# Side-chain changes in a minibinder against a Desulfovibrio DUF3168 protein

Target sequence: MILELLTELEVFLQQALATVPLPSPERGAGELAPARVFLGAIPRTTEEHKAFPCAVLRWQKGEDTEEDSSETVDILLGVYSPAGLDIAETWIAVLVGRLRRLLLEHRCLGKWEMELPLTSAKPDPEKQQERFHIATISTQWRRTLPSDPVMEA

Starting binder sequence: SNYKSFYSDKIDAEDEEKIEEILDNLAEEGYDVLGYVALKSENGEYVTAFVRKDGKLLALRIPVPEGKIAQEVPLPEDVDVDELVEDIAELNQ

Predicted structure:
Amino acid sequence: MILELLTELEVFLQQALATVPLPSPERGAGELAPARVFLGAIPRTTEEHKAFPCAVLRWQKGEDTEEDSSETVDILLGVYSPAGLDIAETWIAVLVGRLRRLLLEHRCLGKWEMELPLTSAKPDPEKQQERFHIATISTQWRRTLPSDPVMEA
Amino acid sequence: SNYKSFYSDKIDAEDEEKIEEILDNLAEEGYDVLGYVALKSENGEYVTAFVRKDGKLLALRIPVPEGKIAQEVPLPEDVDVDELVEDIAELNQ
Repeated sequence: MILELLTELEVFLQQALATVPLPSPERGAGELAPARVFLGAIPRTTEEHKAFPCAVLRWQKGEDTEEDSSETVDILLGVYSPAGLDIAETWIAVLVGRLRRLLLEHRCLGKWEMELPLTSAKPDPEKQQERFHIATISTQWRRTLPSDPVMEA
Repeated sequence: SNYKSFYSDKIDAEDEEKIEEILDNLAEEGYDVLGYVALKSENGEYVTAFVRKDGKLLALRIPVPEGKIAQEVPLPEDVDVDELVEDIAELNQ
């Protein structure tokens, strides 16, 4: 179940982020590129700043009841900005705003329905790295479990 | 004001008049100011002004109190500036 949801979210993010070119200074001054989408984490073989701009889908927890399943998935968004004045904060806000509005407009992915509240936050200020601009959108998804067809007939 | 704005509670109240002066100067230089945020970083206070000039939507980073445009960055043309200011406010509270 969680792999199906993560696959649906990955496709959703790839499509949504393809229309938002973001600062990509590792490609050259003034270069813009869509964020890359990763499941779980940025690959360890990639220098951290070279993976930016990025979106990381991170499963947090799941719960099954007799009637439904629920999954919590965080979307971590990141933009890297070299030293100097830091414009990436504006781009993170653009990205967060767009994803929130798309998620609120399209609350269903396959058999999963997103629950409210939809929340977003920046990291703890004490843990912020200079140049790395991160925001997290926390999503919660629910689906009904299939009923026994023999019992319903 | 005629546009959406946000001031972080970390901004010195004494600097609000200077920020209004900065915005007036932008208008005199031909920028159509659509909204702004005033924030504080490790490097001091700054304004990010969202403006249109020559048909392009831009974000201008302006240190306070100096008032000189330090960075100019294009924004996607379909960005709603009022919504962007609200999003920045939520992220900085």

The target was a DUF3168 domain-containing protein from Desulfovibrio, possibly a single domain of it. The site centred on a target helix, with acidic Asp86 and Glu89 at one end, a largely nonpolar surface formed by Ile87, Thr90, Trp91, Ala93 and Val94, and basic Arg98, Arg100 and Arg101 at the other end. Target Ser120 to Lys122 lay alongside. The 93-residue binder met this site with its sheet, its second helix and the loop leading into that helix.

All structures and binding effects here came from computation, not measurement. A script chose the changes, and each trial applied them to the working design, meaning the best binder so far. Every change names a binder residue.

## Trial 1: p.Leu39Asn, p.Leu75Asn, p.Asp78Asn

In the starting binder, p.Leu39Asn, p.Leu75Asn and p.Asp78Asn sharply reduced predicted binding and were discarded. Binder Leu39, on strand 2, had grazed target Glu89. In the binder's loop, Leu75 had brushed target Thr90 and Trp91, while Asp78 formed a salt bridge with target Arg98. The variant could not be placed reliably, perhaps because it gave up nonpolar surface and a charge pair together.

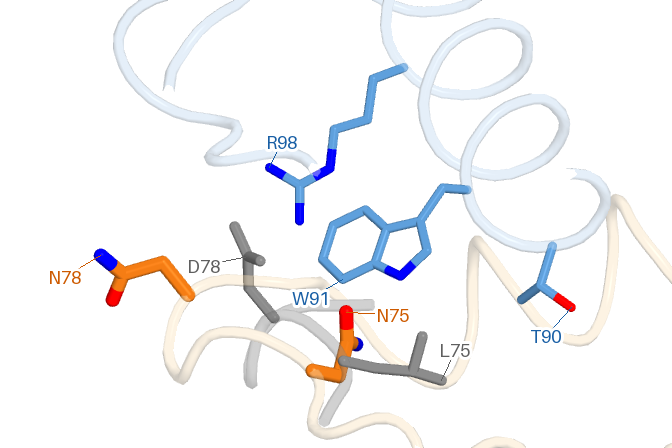
Changes p.Leu75Asn and p.Asp78Asn laid onto the earlier pose, with old side chains gray, new ones orange and target Thr90, Trp91 and Arg98 blue. In every panel, a dashed line is a polar contact in that particular model; the description keeps to bonds found in a majority of the models.

## Trial 2: p.Tyr46Phe, p.Gln71Ser, p.Asp78Gln

The variant with p.Tyr46Phe, p.Gln71Ser and p.Asp78Gln was predicted to be a far weaker binder and was dropped. It lacked the strand 3 hydroxyl that had hydrogen-bonded to target Glu89, the strand 5 glutamine that had rested on target Ile87, and the loop charge facing target Arg98. No dependable pose emerged, and any of these losses could have mattered.

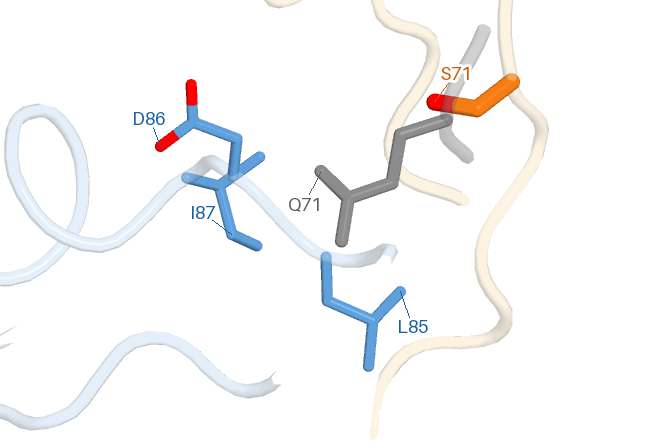
Change p.Gln71Ser with target Leu85, Asp86 and Ile87.

## Trial 3: p.Leu39Arg, p.Arg61Lys, p.Asp87Asn

The modelled outcome of p.Leu39Arg, p.Arg61Lys and p.Asp87Asn was an improvement, and all three entered the working design. Binder Arg39 turned a marginal contact with target Glu89 into a salt bridge, plausibly suiting the site's acidic end. On strand 4, binder Lys61 still lay against target Asp86 and Ile87, but lost the arginine's contact with target Leu85 and its backbone hydrogen bond. On helix 2, binder Asn87 traded salt bridges with target Arg100 and Arg101 for a hydrogen bond to Arg100.

Elsewhere, binder Glu42 no longer sat near the like-charged target Glu130, and binder Glu83 lost its packing against target Arg101. No single change could be credited.

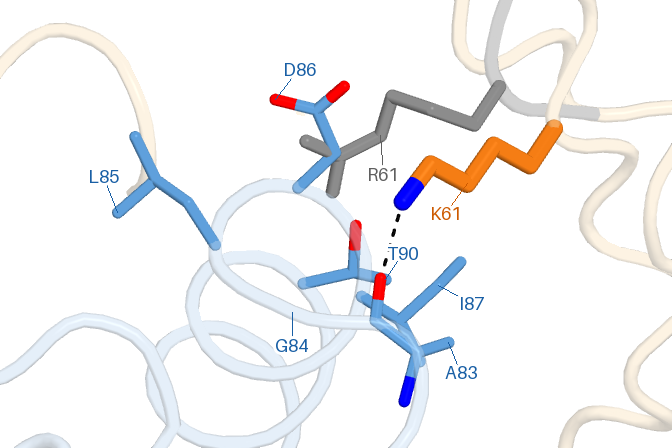
Change p.Arg61Lys with target Ala83 to Ile87 and Thr90.

## Trial 4: p.Tyr46Arg, p.Thr48Arg, p.Glu90Gln

With p.Tyr46Arg, p.Thr48Arg and p.Glu90Gln, predicted affinity was roughly preserved, and the working design stayed as it was. In place of slight strand 3 contacts, binder Arg46 paired with target Glu89, while binder Arg48 paired with target Asp86 and hydrogen-bonded to target Thr90. Further polar contacts formed nearby. However, binder Gln90 held target Arg100 by a hydrogen bond instead of a salt bridge, and binder Phe50, Val73 and Ile88 each lost packing. Gains and losses may have cancelled.

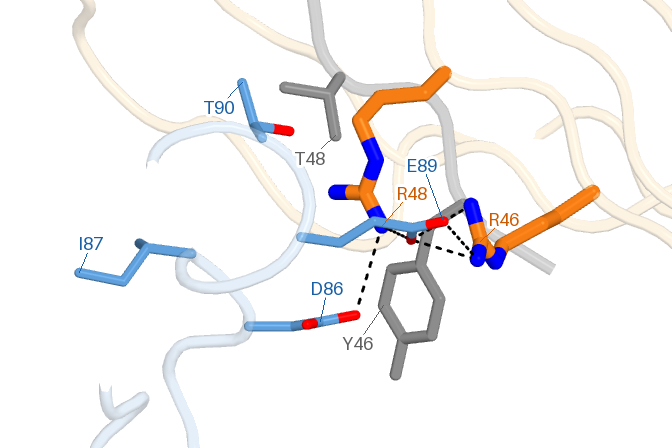
Changes p.Thr48Arg and p.Tyr46Arg with target Asp86, Ile87, Glu89 and Thr90.

## Trial 5: p.Phe50Tyr

Computed binding after p.Phe50Tyr was better than that of the working design, so the change was kept. This strand 3 ring already rested on target Thr90. Tyrosine preserved that contact and added a hydrogen bond to the same residue, and binder Leu75 also settled against it. Threonine carries both a methyl and a hydroxyl, which probably explains why a ring with its own hydroxyl suited it.

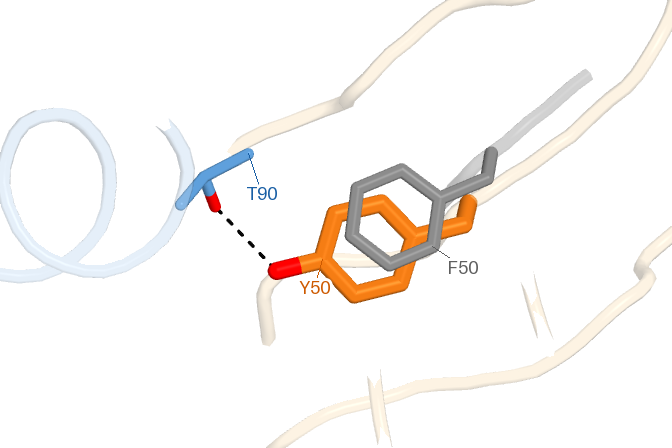
Change p.Phe50Tyr with target Thr90.

## Trial 6: p.Glu42Phe, p.Leu75Ile, p.Glu83Gln

Together, p.Glu42Phe, p.Leu75Ile and p.Glu83Gln greatly reduced expected binding and were not kept. Binder Glu42, in a loop, had no steady partner, but binder Leu75 had lain against target Thr90 and Trp91, and Glu83 on helix 2 had paired with target Arg101. Altered branching or the missing charge may have been responsible, though there was no trustworthy pose to inspect.

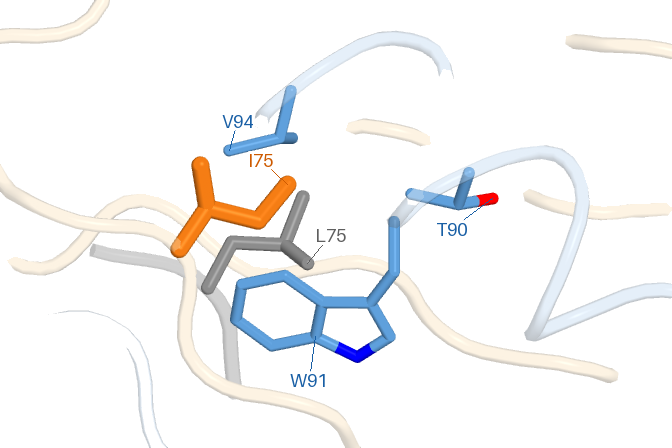
Change p.Leu75Ile with target Thr90, Trp91 and Val94.

## Trial 7: p.Val37Pro, p.Lys61His, p.Asn87Ala

The variant carrying p.Val37Pro, p.Lys61His and p.Asn87Ala was modelled as a much weaker binder and was set aside. Binder position 61 shifted from target Ile87 to target Leu85 and Asp86. Binder Ala87 lost the hydrogen bond to target Arg100, and binder Leu75 came off target Thr90. Binder Val37 had only skimmed target Glu89, but proline lacks a backbone NH and may have disturbed strand 2.

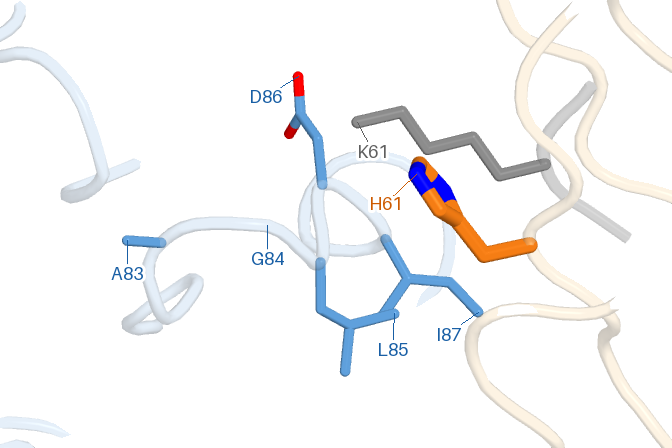
Change p.Lys61His with target Ala83 to Ile87.

## Trial 8: p.Gln71Glu, p.Pro74Met, p.Asn92Leu

With p.Gln71Glu, p.Pro74Met and p.Asn92Leu, predicted affinity fell steeply, and none was retained. Binder Glu71 leaned more firmly on target Ala83, while binder Met74, like the proline, hardly reached target Trp91. At the end of helix 2, Leu92 replaced a hydrogen bond to target Glu89 with nonpolar contact, probably a poor match for a carboxylate. Nearby binder Ile88 and Leu91 lost contact with target Glu89 and Ser120, respectively.

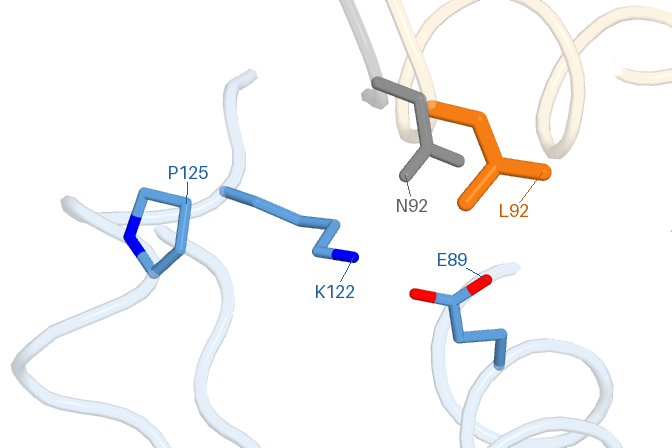
Change p.Asn92Leu with target Glu89, Lys122 and Pro125.

## Trial 9: p.Thr48Asn, p.Pro76Ala, p.Asp78Tyr

The computed outcome of p.Thr48Asn, p.Pro76Ala and p.Asp78Tyr was a large loss, leaving the working design unchanged. Binder Tyr78 reached target Val20, Pro21 and Val94 and hydrogen-bonded to the Pro21 backbone, but the salt bridge to target Arg98 was gone. Binder Asn48 lost a hydrogen bond to target Asp86, and binder Ala76 only grazed target Trp91, where proline had packed. The tyrosine's new contacts apparently could not compensate.

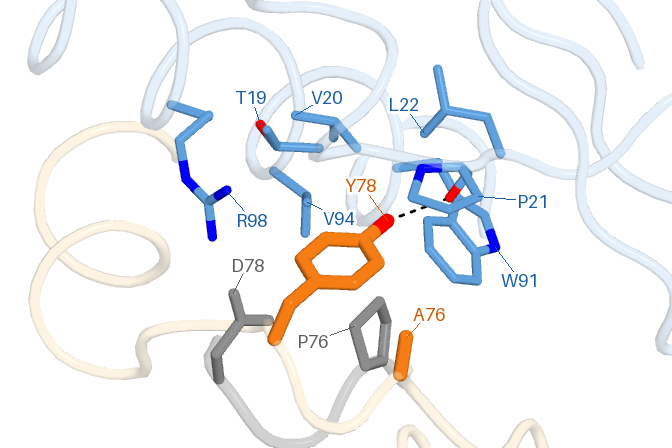
Changes p.Asp78Tyr and p.Pro76Ala with target Val20, Pro21, Trp91, Val94 and Arg98, the old binder laid onto the new pose.

## Trial 10: p.Glu83Arg, p.Ile88Thr, p.Asn92Asp

Predicted binding after p.Glu83Arg, p.Ile88Thr and p.Asn92Asp was far worse than the working design's, and these helix 2 changes were dropped. In that order, they removed the salt bridge to target Arg101, most packing against target Glu89 and Ala93, and the hydrogen bond to Glu89. Binder Leu75 and Val79 also lost packing. Binder Arg83 and Asp92 each carried the same charge as the position's former partner, so repulsion may have contributed.

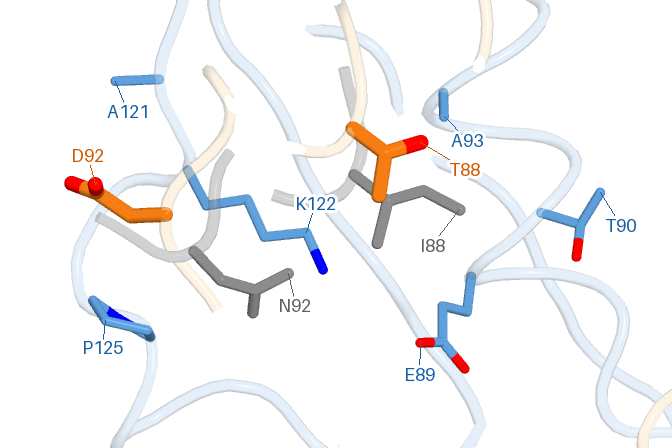
Changes p.Ile88Thr and p.Asn92Asp with target Glu89, Ala93 and Lys122.

## Trial 11: p.Leu91Tyr

On its own, p.Leu91Tyr strongly reduced modelled binding and was rejected. The helix 2 leucine had fitted between target Ala93 and target Ser120 to Lys122. Tyrosine kept only Lys122 and picked up target Ile92, while binder Pro76 came away from target Trp91. The larger, flatter ring probably did not fit the same space.

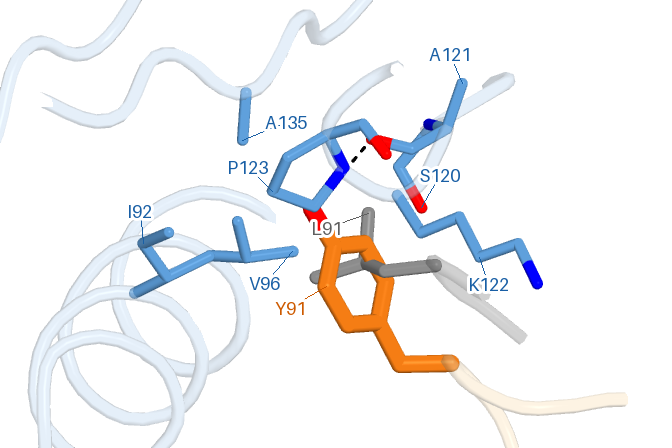
Change p.Leu91Tyr with target Ile92, Val96 and Ser120 to Pro123.

## Trial 12: p.Leu75Gly, p.Leu84Ile, p.Asn92Ser

The variant with p.Leu75Gly, p.Leu84Ile and p.Asn92Ser was expected to be a far weaker binder and was discarded. Glycine removed the side chain covering target Thr90 and Trp91, isoleucine reshaped the helix 2 residue facing target Ala93 and Val94, and serine shortened the partner of target Glu89. The pose was too uncertain to show which mattered.

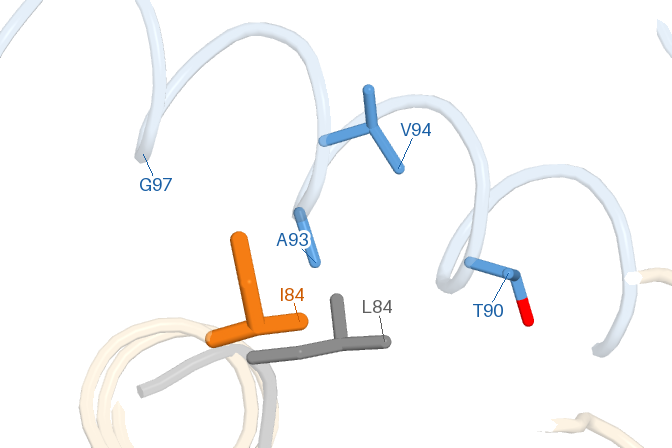
Change p.Leu84Ile with target Thr90, Ala93, Val94 and Gly97.

## Trial 13: p.Leu23Met

The predicted outcome of p.Leu23Met was essentially no change, and it was not adopted. Neither side chain at this helix 1 position made steady contact with the target. Binder Leu91 lost contact with target Ser120, at no evident cost.

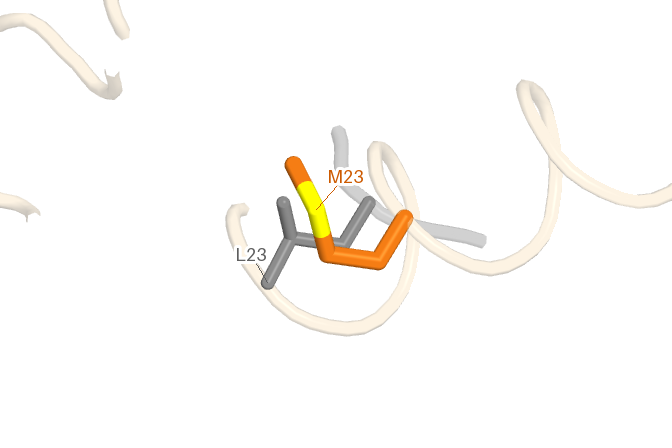
Change p.Leu23Met, with no target residue near enough to draw.

## Trial 14: p.Ser1Gly

With p.Ser1Gly, computed affinity held about level, and the working design kept its serine. The binder's N-terminal residue had no lasting target contact in either form, which probably explains the result.

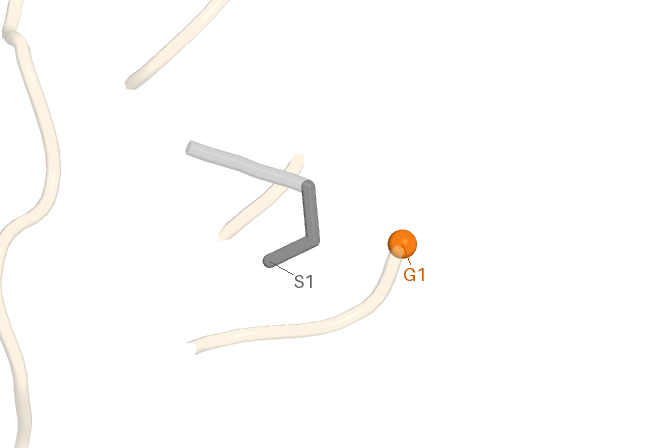
Change p.Ser1Gly, with no target residue in drawing range.

## Trial 15: p.Arg39Gln, p.Leu75Val, p.Asp80Gly

Modelled binding after p.Arg39Gln, p.Leu75Val and p.Asp80Gly was much worse than the working design's, so none was kept. Binder Arg39 had paired with target Glu89, although it also lay near the positive target Lys122. Valine offered less reach toward target Thr90 and Trp91. Binder Asp80 had scarcely met target Arg101, but glycine may have loosened the loop. With no reliable pose, these explanations remained tentative.

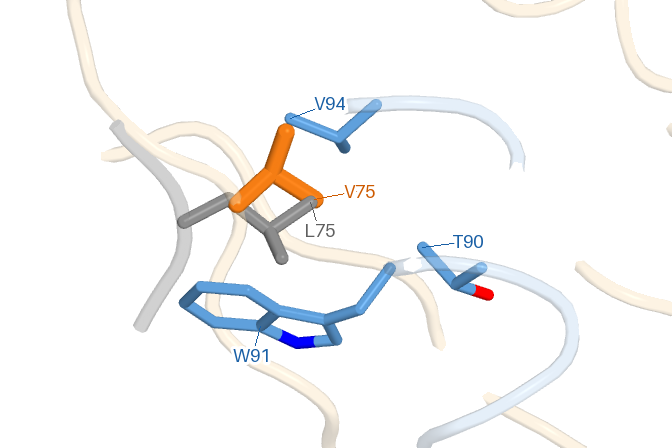
Change p.Leu75Val with target Thr90, Trp91 and Val94.

## Trial 16: p.Leu84Lys

In this binder, p.Leu84Lys severely reduced predicted binding and was rejected. The leucine had sat against target Ala93 and Val94, and the variant had no well-defined placement. Lysine would probably have buried a charge against this nonpolar patch, with target arginines close by.

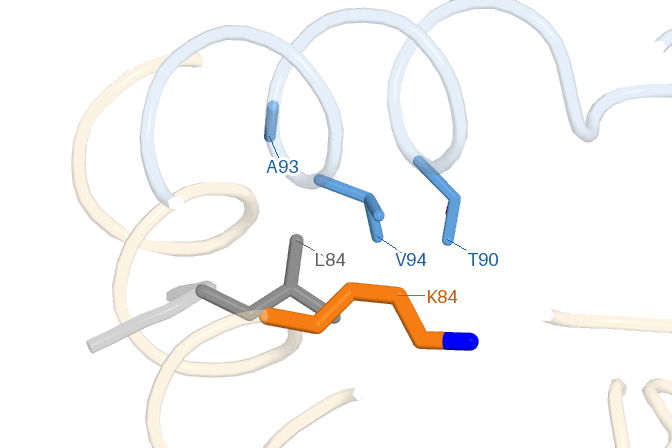
Change p.Leu84Lys with target Thr90, Ala93 and Val94.

## Trial 17: p.Leu34Lys, p.Gln71Glu, p.Glu86Asp

The variant with p.Leu34Lys, p.Gln71Glu and p.Glu86Asp was predicted to be a stronger binder and became the working design. Binder Glu71 rested on target Ala83, which glutamine had only brushed. Binder positions 34 (strand 2) and 86 (helix 2) had no steady target contact before or after. Binder Arg39 gained a salt bridge with target Asp86, while binder Leu91 left target Ala93. The contacts did not single out a cause, and p.Gln71Glu had also been part of the losing combination in trial 8.

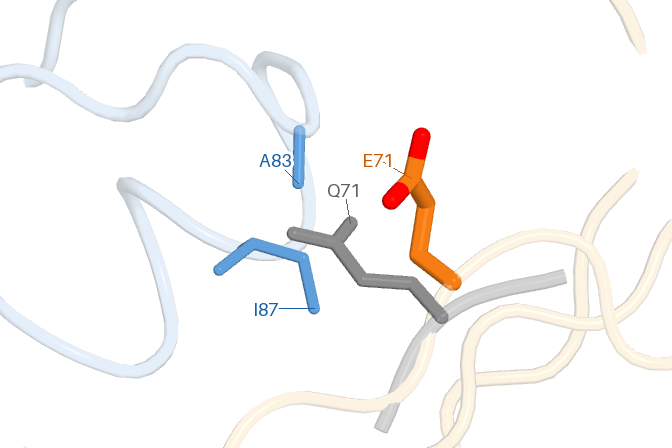
Change p.Gln71Glu with target Ala83 and Ile87.

## Trial 18: p.Leu75Gln, p.Asn87Lys, p.Ile88Val

The computed outcome of p.Leu75Gln, p.Asn87Lys and p.Ile88Val was a loss, and they were not kept. The binder took a different pose. Its position 75 moved from target Thr90 and Trp91 to target His49, position 87 from target Arg100 to target Gln129, Phe132 and Ile134, and position 88 from target Glu89 and Ala93 to target Glu48 and Phe52. Reduced nonpolar packing and a lysine facing an arginine may have disfavoured the earlier pose.

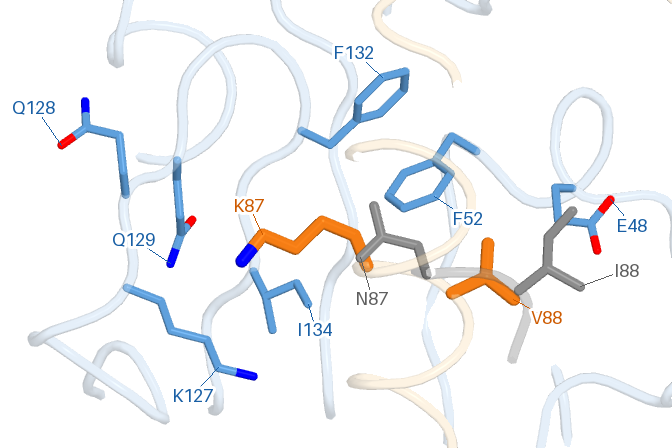
Changes p.Asn87Lys and p.Ile88Val with target Glu48, Phe52, Gln129, Phe132 and Ile134, the old binder laid onto the new pose.

## The final design

The best design came from trial 17 and carried p.Leu34Lys, p.Leu39Arg, p.Phe50Tyr, p.Arg61Lys, p.Gln71Glu, p.Glu86Asp and p.Asp87Asn. Its predicted binding was far better than the starting binder's, and its interface was modelled with confidence.

Final binder sequence: SNYKSFYSDKIDAEDEEKIEEILDNLAEEGYDVKGYVARKSENGEYVTAYVRKDGKLLALKIPVPEGKIAEEVPLPEDVDVDELVDNIAELNQ

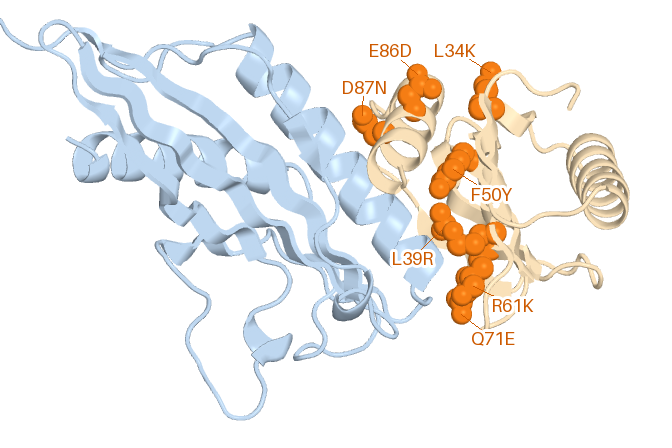
The final complex, with the target pale blue, the binder pale orange and side chains that differ from the start as orange spheres.

## What this target wants from a binder

The predictions favoured a closely fitted nonpolar centre. Binder Val73, Leu75 and Pro76 covered target Trp91, binder Val79, Leu84 and Ile88 covered target Ala93 and Val94, and binder Leu91 met target Ser120 to Lys122. Single changes gave the clearest evidence: tyrosine was preferred to phenylalanine at binder position 50, opposite target Thr90, and leucine was strongly preferred to lysine at 84 and to tyrosine at 91.

Around that centre, the favoured design offered complementary polar groups. Binder Arg39 met target Asp86 and Glu89, and binder Asn92 hydrogen-bonded to target Glu89 and Lys122. Binder Asp78, Glu83 and Glu90 paired with target Arg98, Arg101 and Arg100, respectively, and binder Asn87 also hydrogen-bonded to Arg100.

The predictions argued against replacing binder Leu75, Asp78, Glu83, Ile88 or Asn92, since every such variant fared worse, although always alongside other changes. They also gave no reason to trade existing packing for extra salt bridges.